# Mutations in a minibinder against a bacterial FGGY carbohydrate kinase domain

The binder covered an exposed strand and a neighbouring, largely hydrophobic patch on the target, a bacterial FGGY carbohydrate kinase C-terminal domain-containing protein. A strand of the 64-residue binder paired with the target's strand, while its first helix lay across the patch.

Target sequence: MARDVGPQVGPKNTYGTGAFLLLNTGEEAVPSTRGLLTTAACNKKGGLAYAFKGLSFLAGAAIQWLRDGLGLLETAEQSEAMAKSVKDNSGVYFVPAFVGLGAPHWVPDARGMLAGLTRGTKREHIVRAALEAMAYGTMDVLQTMEEEADLETQELRVDGGAALNDWLMQFQADVLGVRYSTRNRKNPPP

Starting binder: PRLSPADIYKKLLKIIAWFVNGDDDLTEDDIYEFLEELAESSDDGDTVTFLVLFDDGIYVFTFR

Predicted structure:
């Protein structure tokens, strides 16, 4: 079922176990040679519109695995405080490509990598590296979309569970060089 | 020359692709040099470890 991505709205980034981006490309489909999908959608007037769809496998599943597989945290919500408790990743990088790498790399046989470990590495560094990887995965997809569609993005609309993590949203915005908007449960509606 | 965290991440993705596909743009020596540079930049005498997972096993790189 095609989703409506209106031309007045910038790209949308949805975080769940995986993540995806949608970017409206207008009334003509834009081909991709780097693993983006083109999907048909309806514009506001019921006419045919097209969008890029890009998938990132580097998303909520990373935190889920750290919680359930390694026991480094008890709840996904703890990840924000853990990331803020250290000044940086201390050289630790986590690529949670457990089911492969999506666009633009499309390396389906890729698996995970945990790099930069020392005796001083703490669980907070690993959790922070996982959150950073989510942002980098989104960066890869968005940059590919911008290059192939010849567009520049100034704002990114973000939703899903990870959008509740303000540290992550700001880190991602900084990495992407964009502004963001999200629904924030920490600021409930009036 | 110092790489940004984002550039380091991108380089690690290329290393993963090299392990899977044998990317012609990188050599084994290039991989070792990069990993060694990362270990030196983050290391005050501690051993630095890199774990790379594959379907057929785990590659473990240790430096110092």
């Amino acid at each position: 079922m095609a989703r409506d991505v209106g031309p007045q709205v910038g790209p949308k980034n949805t975080y769940g176990t995986g993540a995806f981006l949608l970017l409206n490309t207008g009334e003509e489909a834009v081909p991709s040679t780097r693993g983006l999908l083109t999907t048909a959608a309806c514009n506001k007037k019921g006419g045919l519109a097209y969008a890029f769809k890009g998938l990132s496998f580097l998303a909520g599943a990373a935190i889920q695995w750290l919680r359930d597989g390694l026991g480094l945290l008890e709840t996904a919500e703890q990840s924000e405080a853990m990331a803020k408790s250290v000044k940086d990743n201390s050289g630790v990088y986590f690529v949670p490509a457990f089911v492969g790498l999506g666009a633009p790399h499309w390396v389906p046989d890729a698996r995970g990598m945990l790099a930069g470990l020392t005796r001083g590495t703490k669980r907070e560094h690993i959790v922070r590296a996982a959150l950073e990887a989510m942002a980098y995965g989104t960066m890869d997809v968005l940059q590919t979309m911008e290059e192939e569609a010849d567009l520049e993005t100034q704002e990114l609309r973000v939703d899903g569970g990870a959008a509740l993590n303000d540290w992550l949203m700001q880190f991602q915005a900084d990495v992407l060089g964009v502004r963001y908007s999200t629904r924030n449960r920490k600021n409930p509606p009036p | 020359p110092r790489l940004s965290p984002a550039d380091i991440y991108k380089k690690l993705l290329k290393i993963i692709a090299w392990f899977v596909n044998g990317d012609d743009d990188l050599t084994e020596d290039d991989i070792y040099e990069f990993l060694e540079e990362l270990a030196e930049s983050s290391d005050d005498g501690d051993t630095v470890t890199f774990l790379v997972l594959f379907d057929d096993g785990i590659y473990v790189f240790t430096f110092r």

All structures and effects were computed, and none was measured experimentally. Each variant was made from, and compared with, the best design so far, called the working design. Mutated residues belong to the binder, and the residues they touch belong to the target.

## Leu13→Phe and Asp46→Gly

Helix residue Leu13 packed against Val95, Leu101 and His105, while loop residue Asp46 only grazed Thr118, Arg119 and Gly120. Predicted binding was reduced, and the variant had no reliable pose. The ring may have crowded the patch, or glycine may have loosened the loop.

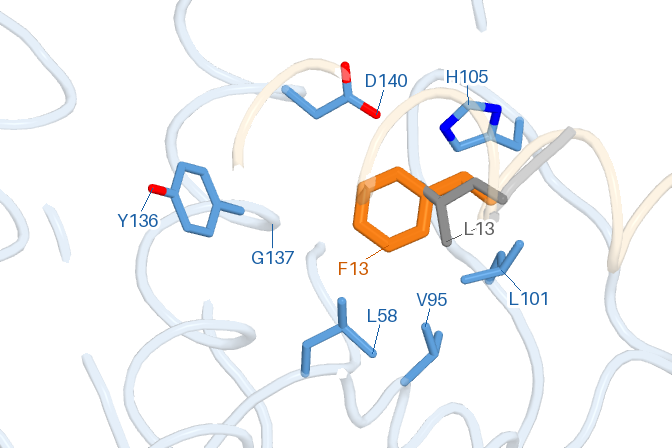
Leu13→Phe near the target's Val95, Leu101 and His105, with the old side chain gray, the new one orange and target residues blue. Only one of the repeated predictions is pictured each time, with dashes for its possible hydrogen bonds; some don't hold up in repeat predictions, and the text doesn't count them.

## Tyr9→Glu and Ile16→Val

In the first helix, Tyr9 lay against Val95, Ala133 and Tyr136, and Ile16 against Val95, Ala110 and Met113. The modelled interaction became weaker, with no dependable placement. Both mutations removed nonpolar surface, and glutamate probably brought a poorly accommodated charge.

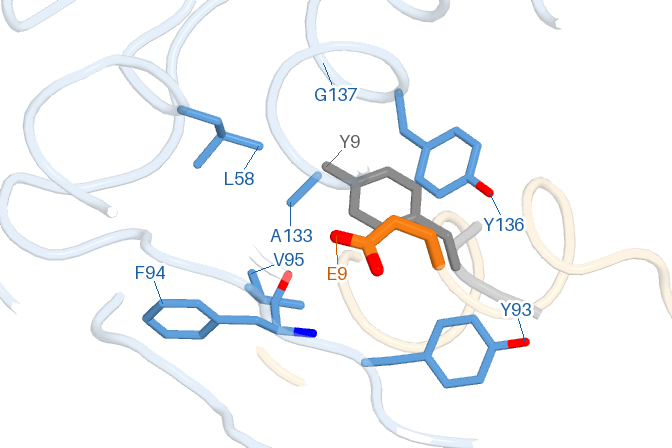
Tyr9→Glu near the target's Val95, Ala133 and Tyr136.

## Tyr9→Phe and Ile15→Lys

This variant removed the hydroxyl from Tyr9, beside Tyr136, and charged helix position 15, which had brushed Met113. The predicted effect was negative and the pose uncertain. Either the hydroxyl mattered or lysine disturbed the helix's packing.

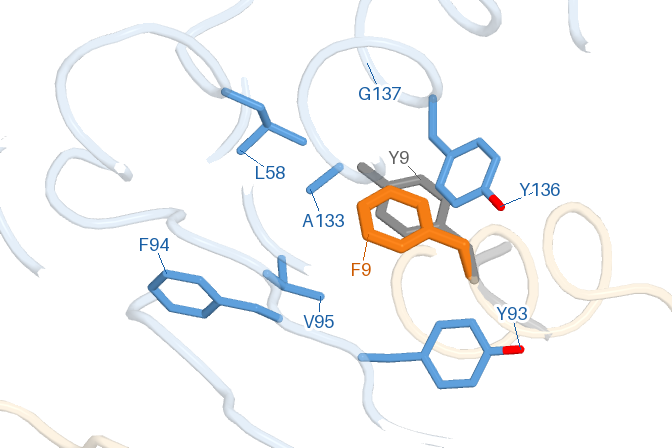
Tyr9→Phe beside the target's Val95 and Tyr136.

## Thr47→Ile and Leu53→Tyr

Loop residue Thr47 lightly touched Leu117 and Thr118, while strand residue Leu53 packed on Gly112 and shared a backbone hydrogen bond with it. Predicted binding fell, and the binder could not be placed with confidence. Tyrosine may have been too bulky, although isoleucine could also have contributed.

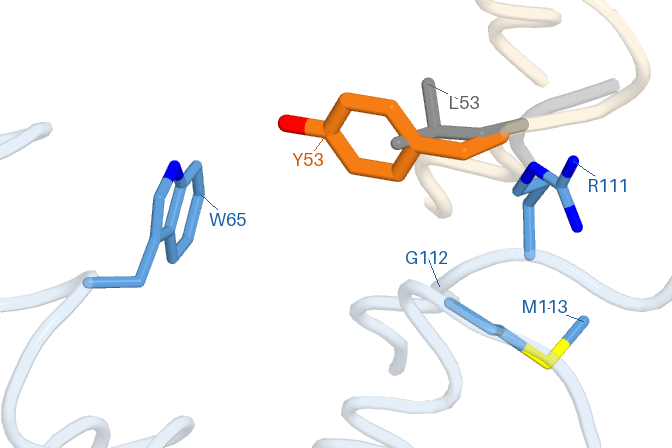
Leu53→Tyr near the target's Arg111 and Gly112.

## Leu51→Ile and Leu53→Met

These strand residues made backbone hydrogen bonds to Leu114 and Gly112, respectively, with Leu53 also resting on Gly112. The modelled interaction became much stronger, and this variant became the working design.

Both bonds persisted, and Met53 reached Arg111 as well. The binder's Ile16, Phe50 and Asp55 gained packing against the target's Gly112, Met113 and Arg111, respectively. Branched isoleucine favors strands and flexible methionine adapts to shallow surfaces, so together they may have seated the strand more closely.

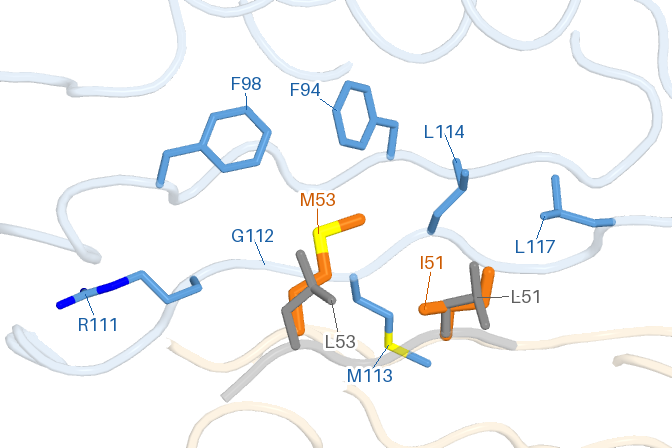
Leu51→Ile and Leu53→Met along the target's Arg111 to Leu114.

## Ile16→Leu and Phe50→Tyr

Ile16 now touched Val95, Ala110, Gly112 and Met113, and strand residue Phe50 covered Met113, Ala115 and Gly116. Predicted binding was sharply reduced. Leu16 retained only Ala110 and Met113, Tyr50 lost Met113, and the binder's Met53 and Asp55 no longer packed on the target's Arg111. The scattered losses suggested that the binder had shifted.

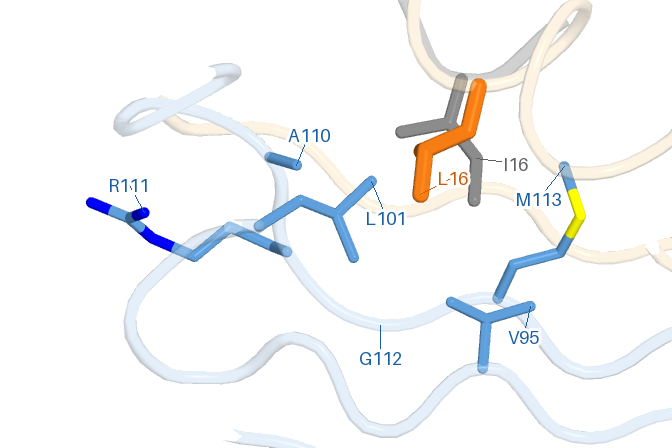
Ile16→Leu among the target's Val95, Ala110, Gly112 and Met113.

## Ser42→Gln and Phe50→His

Loop residue Ser42 scarcely reached Thr118, whereas Phe50 lay over Met113, Ala115 and Gly116. The predicted effect was positive, and both mutations were carried forward.

Gln42 packed on Thr118 and hydrogen-bonded to the backbone of Ser90 and Gly116. His50 gave up Met113 but kept Ala115 and bonded to the Gly116 backbone. The binder's Leu35 also met the target's Met113, although its Asp44 lost a hydrogen bond to Thr118. Satisfying exposed backbone groups plausibly explained the gain, which could not be assigned to either mutation alone.

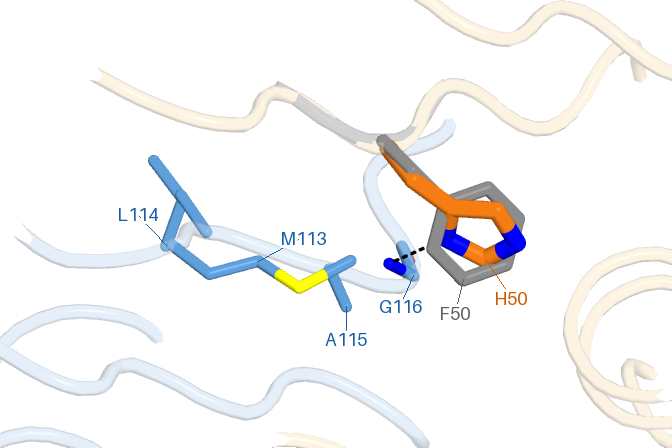
Phe50→His beside the target's Met113, Ala115 and Gly116.

## Ile16→Leu and Phe54→Val

Ile16 sat against Val95, Ala110, Gly112 and Met113, while strand residue Phe54 just touched Arg111. Predicted binding was essentially unchanged, and the working design was kept. Leu16 exchanged Met113 for Leu101, and Val54 stayed peripheral. Leucine's acceptance here cast suspicion on Tyr50 in the earlier pairing, though the backgrounds differed.

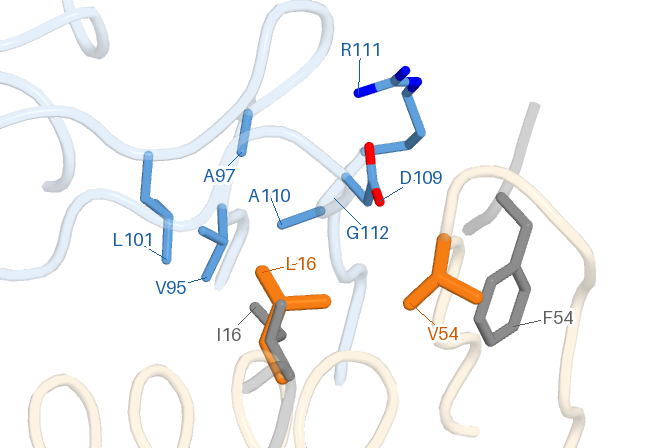
Ile16→Leu and Phe54→Val near the target's Val95, Leu101, Ala110 and Arg111.

## Leu12→Val and Ile16→Leu

Helix residue Leu12 packed on Tyr93, Met113 and Ala115, one turn from Ile16 and its site around Val95 and Ala110. The predicted effect was neutral, so neither mutation was adopted. Both new residues kept their predecessors' partners, suggesting some latitude among aliphatic side chains.

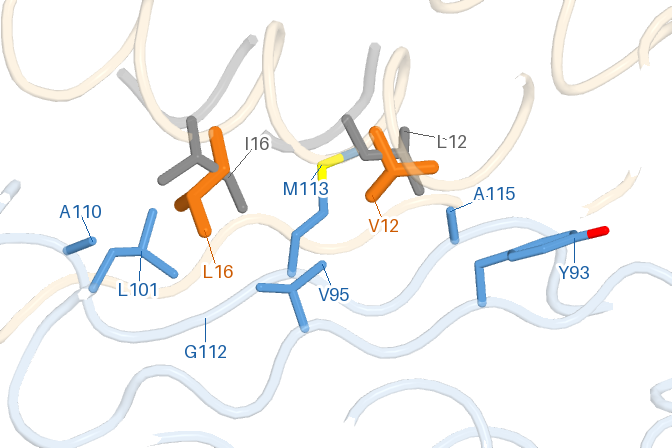
Leu12→Val and Ile16→Leu against the target's Tyr93, Val95 and Met113.

## Lys10→Tyr and Ile16→Gly

Helix residue Lys10 packed on Met139 and hydrogen-bonded to Gln143, while Ile16 filled the site between Val95 and Met113. The modelled interaction weakened greatly, leaving no credible pose. Glycine probably left a cavity and destabilized the helix, and tyrosine may not have replaced lysine's bond.

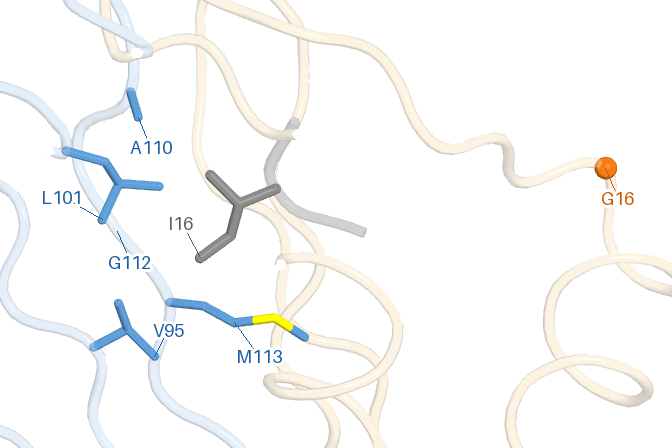
Ile16→Gly, laid onto the working design's pose, near the target's Val95, Ala110 and Met113.

## Pro5→Asn and Ile51→Pro

Pro5 rested on Tyr93 at the start of the helix, and Ile51 paired with the Leu114 backbone. The predicted effect was strongly negative, with the pose unresolved. Proline lacks a backbone amide hydrogen and likely disrupted the strand, although the loss of Pro5 may also have counted.

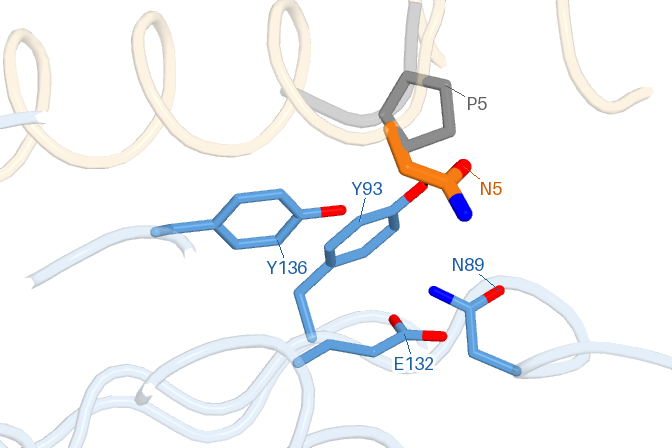
Pro5→Asn near the target's Tyr93 and Tyr136.

## Lys10→Arg and Leu38→His

Lys10 engaged Met139 and Gln143, whereas Leu38, in the second helix, only skimmed Ala115. Predicted binding dropped steeply, and no trustworthy pose emerged. The contacts did not readily explain this; arginine may have fitted poorly, or histidine may have upset the binder's core.

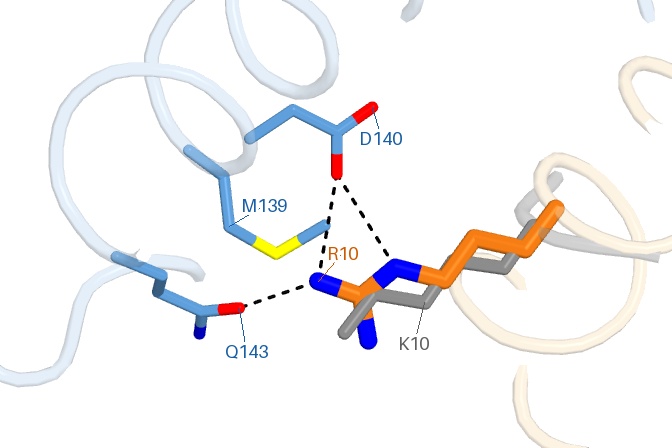
Lys10→Arg beside the target's Met139, Asp140 and Gln143.

## Ala17→Gly and Val48→Glu

Helix residue Ala17 made slight contact with Val107, and strand residue Val48 packed on Gly116. The modelled interaction was much weaker and the placement uncertain. Glycine tends to loosen helices and glutamate suits strands less well than valine, so either element may have suffered.

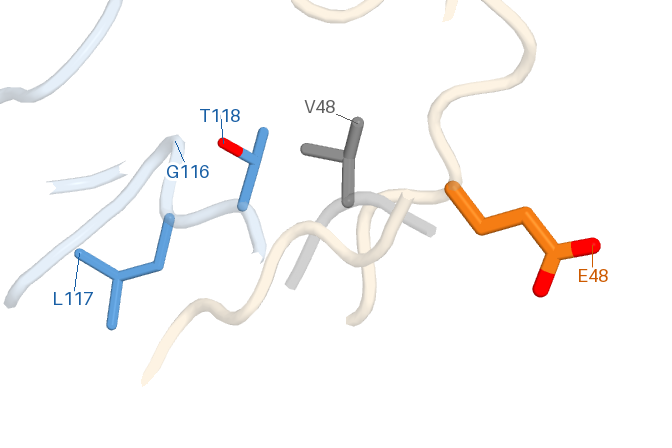
Val48→Glu near the target's Gly116, Leu117 and Thr118.

## Gln42→Lys and Thr49→Ile

Gln42 bonded to the backbone of Ser90 and Gly116 and packed on Thr118, while strand residue Thr49 paired with Gly116 and Leu117. Predicted binding stayed about level, and the working design stood. All these contacts survived, presumably because lysine is also a long hydrogen-bond donor and position 49 bonded through its backbone.

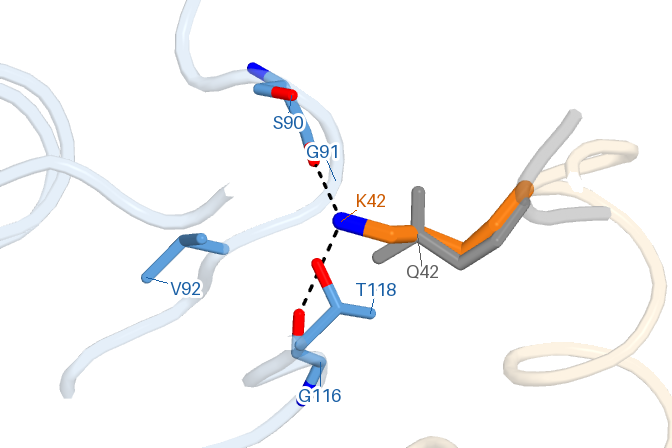
Gln42→Lys near the target's Ser90, Gly116 and Thr118.

## Ile8→Gly and Asp46→Lys

Helix residue Ile8 packed on Tyr93, and Asp46 by now lay on Thr118 and formed a salt bridge with Arg119. Predicted binding was greatly reduced. Lys46 kept Thr118 but lost the salt bridge, Gly8 hardly reached Tyr93, and the binder's Pro5 lost that ring too. Both charge reversal and lost packing were plausible causes.

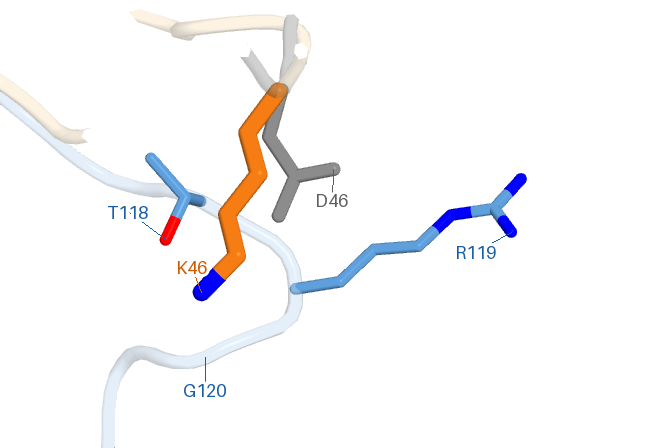
Asp46→Lys beside the target's Thr118 and Arg119.

## Ala6→Val and Ile8→Met

Early in the helix, Ala6 touched Tyr136 and Met139, and Ile8 touched Tyr93. The modelled interaction was about as strong as before, and the variant was set aside. Val6 and Met8 kept the same partners, suggesting room for modest nonpolar changes.

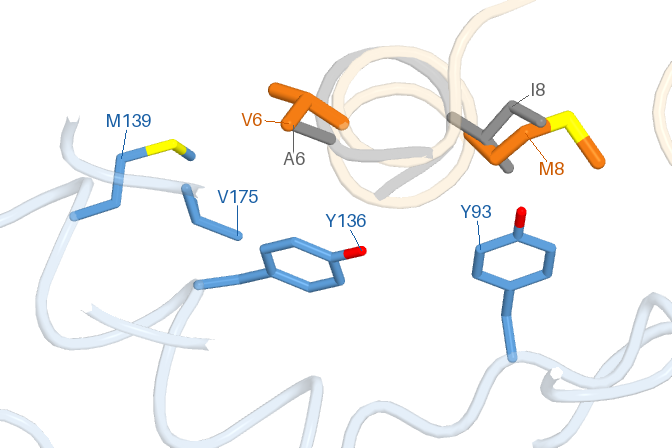
Ala6→Val and Ile8→Met near the target's Tyr93, Tyr136 and Met139.

## Tyr9→Met and Ile16→Tyr

In the working design, Tyr9 packed on Leu58, Val95 and Tyr136 and hydrogen-bonded to Asp140, while Ile16 touched Val95, Ala110, Gly112 and Met113. The predicted effect was large and negative.

Met9 gained Ala133 but lost Leu58 and the Asp140 bond. Tyr16 added backbone-directed hydrogen bonds to Arg111 and Gly112, yet the binder's Met53 left the target's Arg111, and its Asp55 approached the like-charged Asp109. The new bonds apparently could not offset these changes.

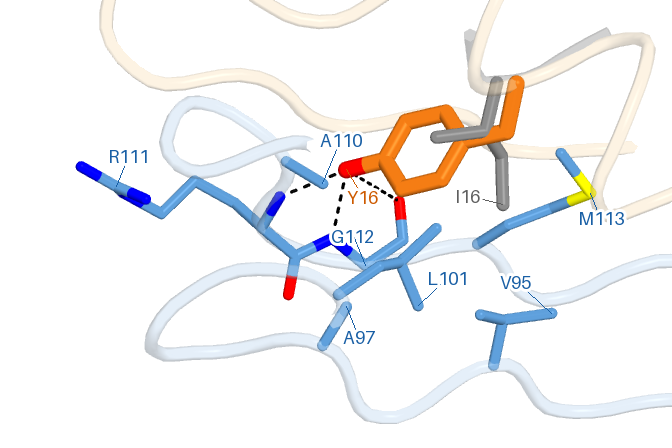
Ile16→Tyr among the target's Val95, Ala110, Arg111 and Gly112.

## The final design and the target's preferences

The best design carried Ser42→Gln, Phe50→His, Leu51→Ile and Leu53→Met. Its interface was modelled with confidence, and its predicted binding was much improved over the start.

Final binder: PRLSPADIYKKLLKIIAWFVNGDDDLTEDDIYEFLEELAESQDDGDTVTHIVMFDDGIYVFTFR

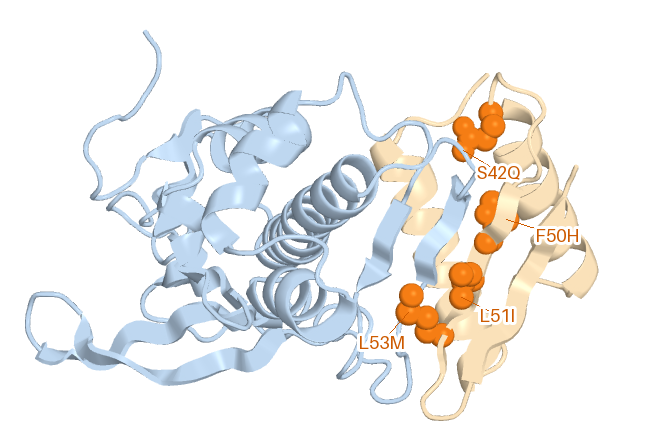
The final complex, with the target pale blue, the binder pale orange and side chains that differ from the start as orange spheres.

Because mutations came in pairs, individual preferences remained inferences. The predictions favored a binder strand paired with the target's Gly112 to Leu117, with Ile51 and flexible Met53 together. They also favored His50 alongside a long donor at 42, glutamine or lysine, to reach exposed target backbone. Binder Asp46 and Asp55 complemented the target's Arg119 and Arg111.

On the binder's helix, the predictions favored nonpolar residues at 6, 8, 12, 13 and 16, with isoleucine or leucine at 16, to cover the patch around the target's Tyr93, Val95, Met113 and Tyr136. Binder Tyr9 and Lys10 supplied hydrogen bonds to the target's Asp140 and Gln143, and every variant replacing either was predicted to bind more weakly. The modelled losses argued against glycine in the helix, proline in the strand, new aromatic bulk at 13, 16 or 53, tyrosine at 50, glutamate at 48 and a positive charge at 46.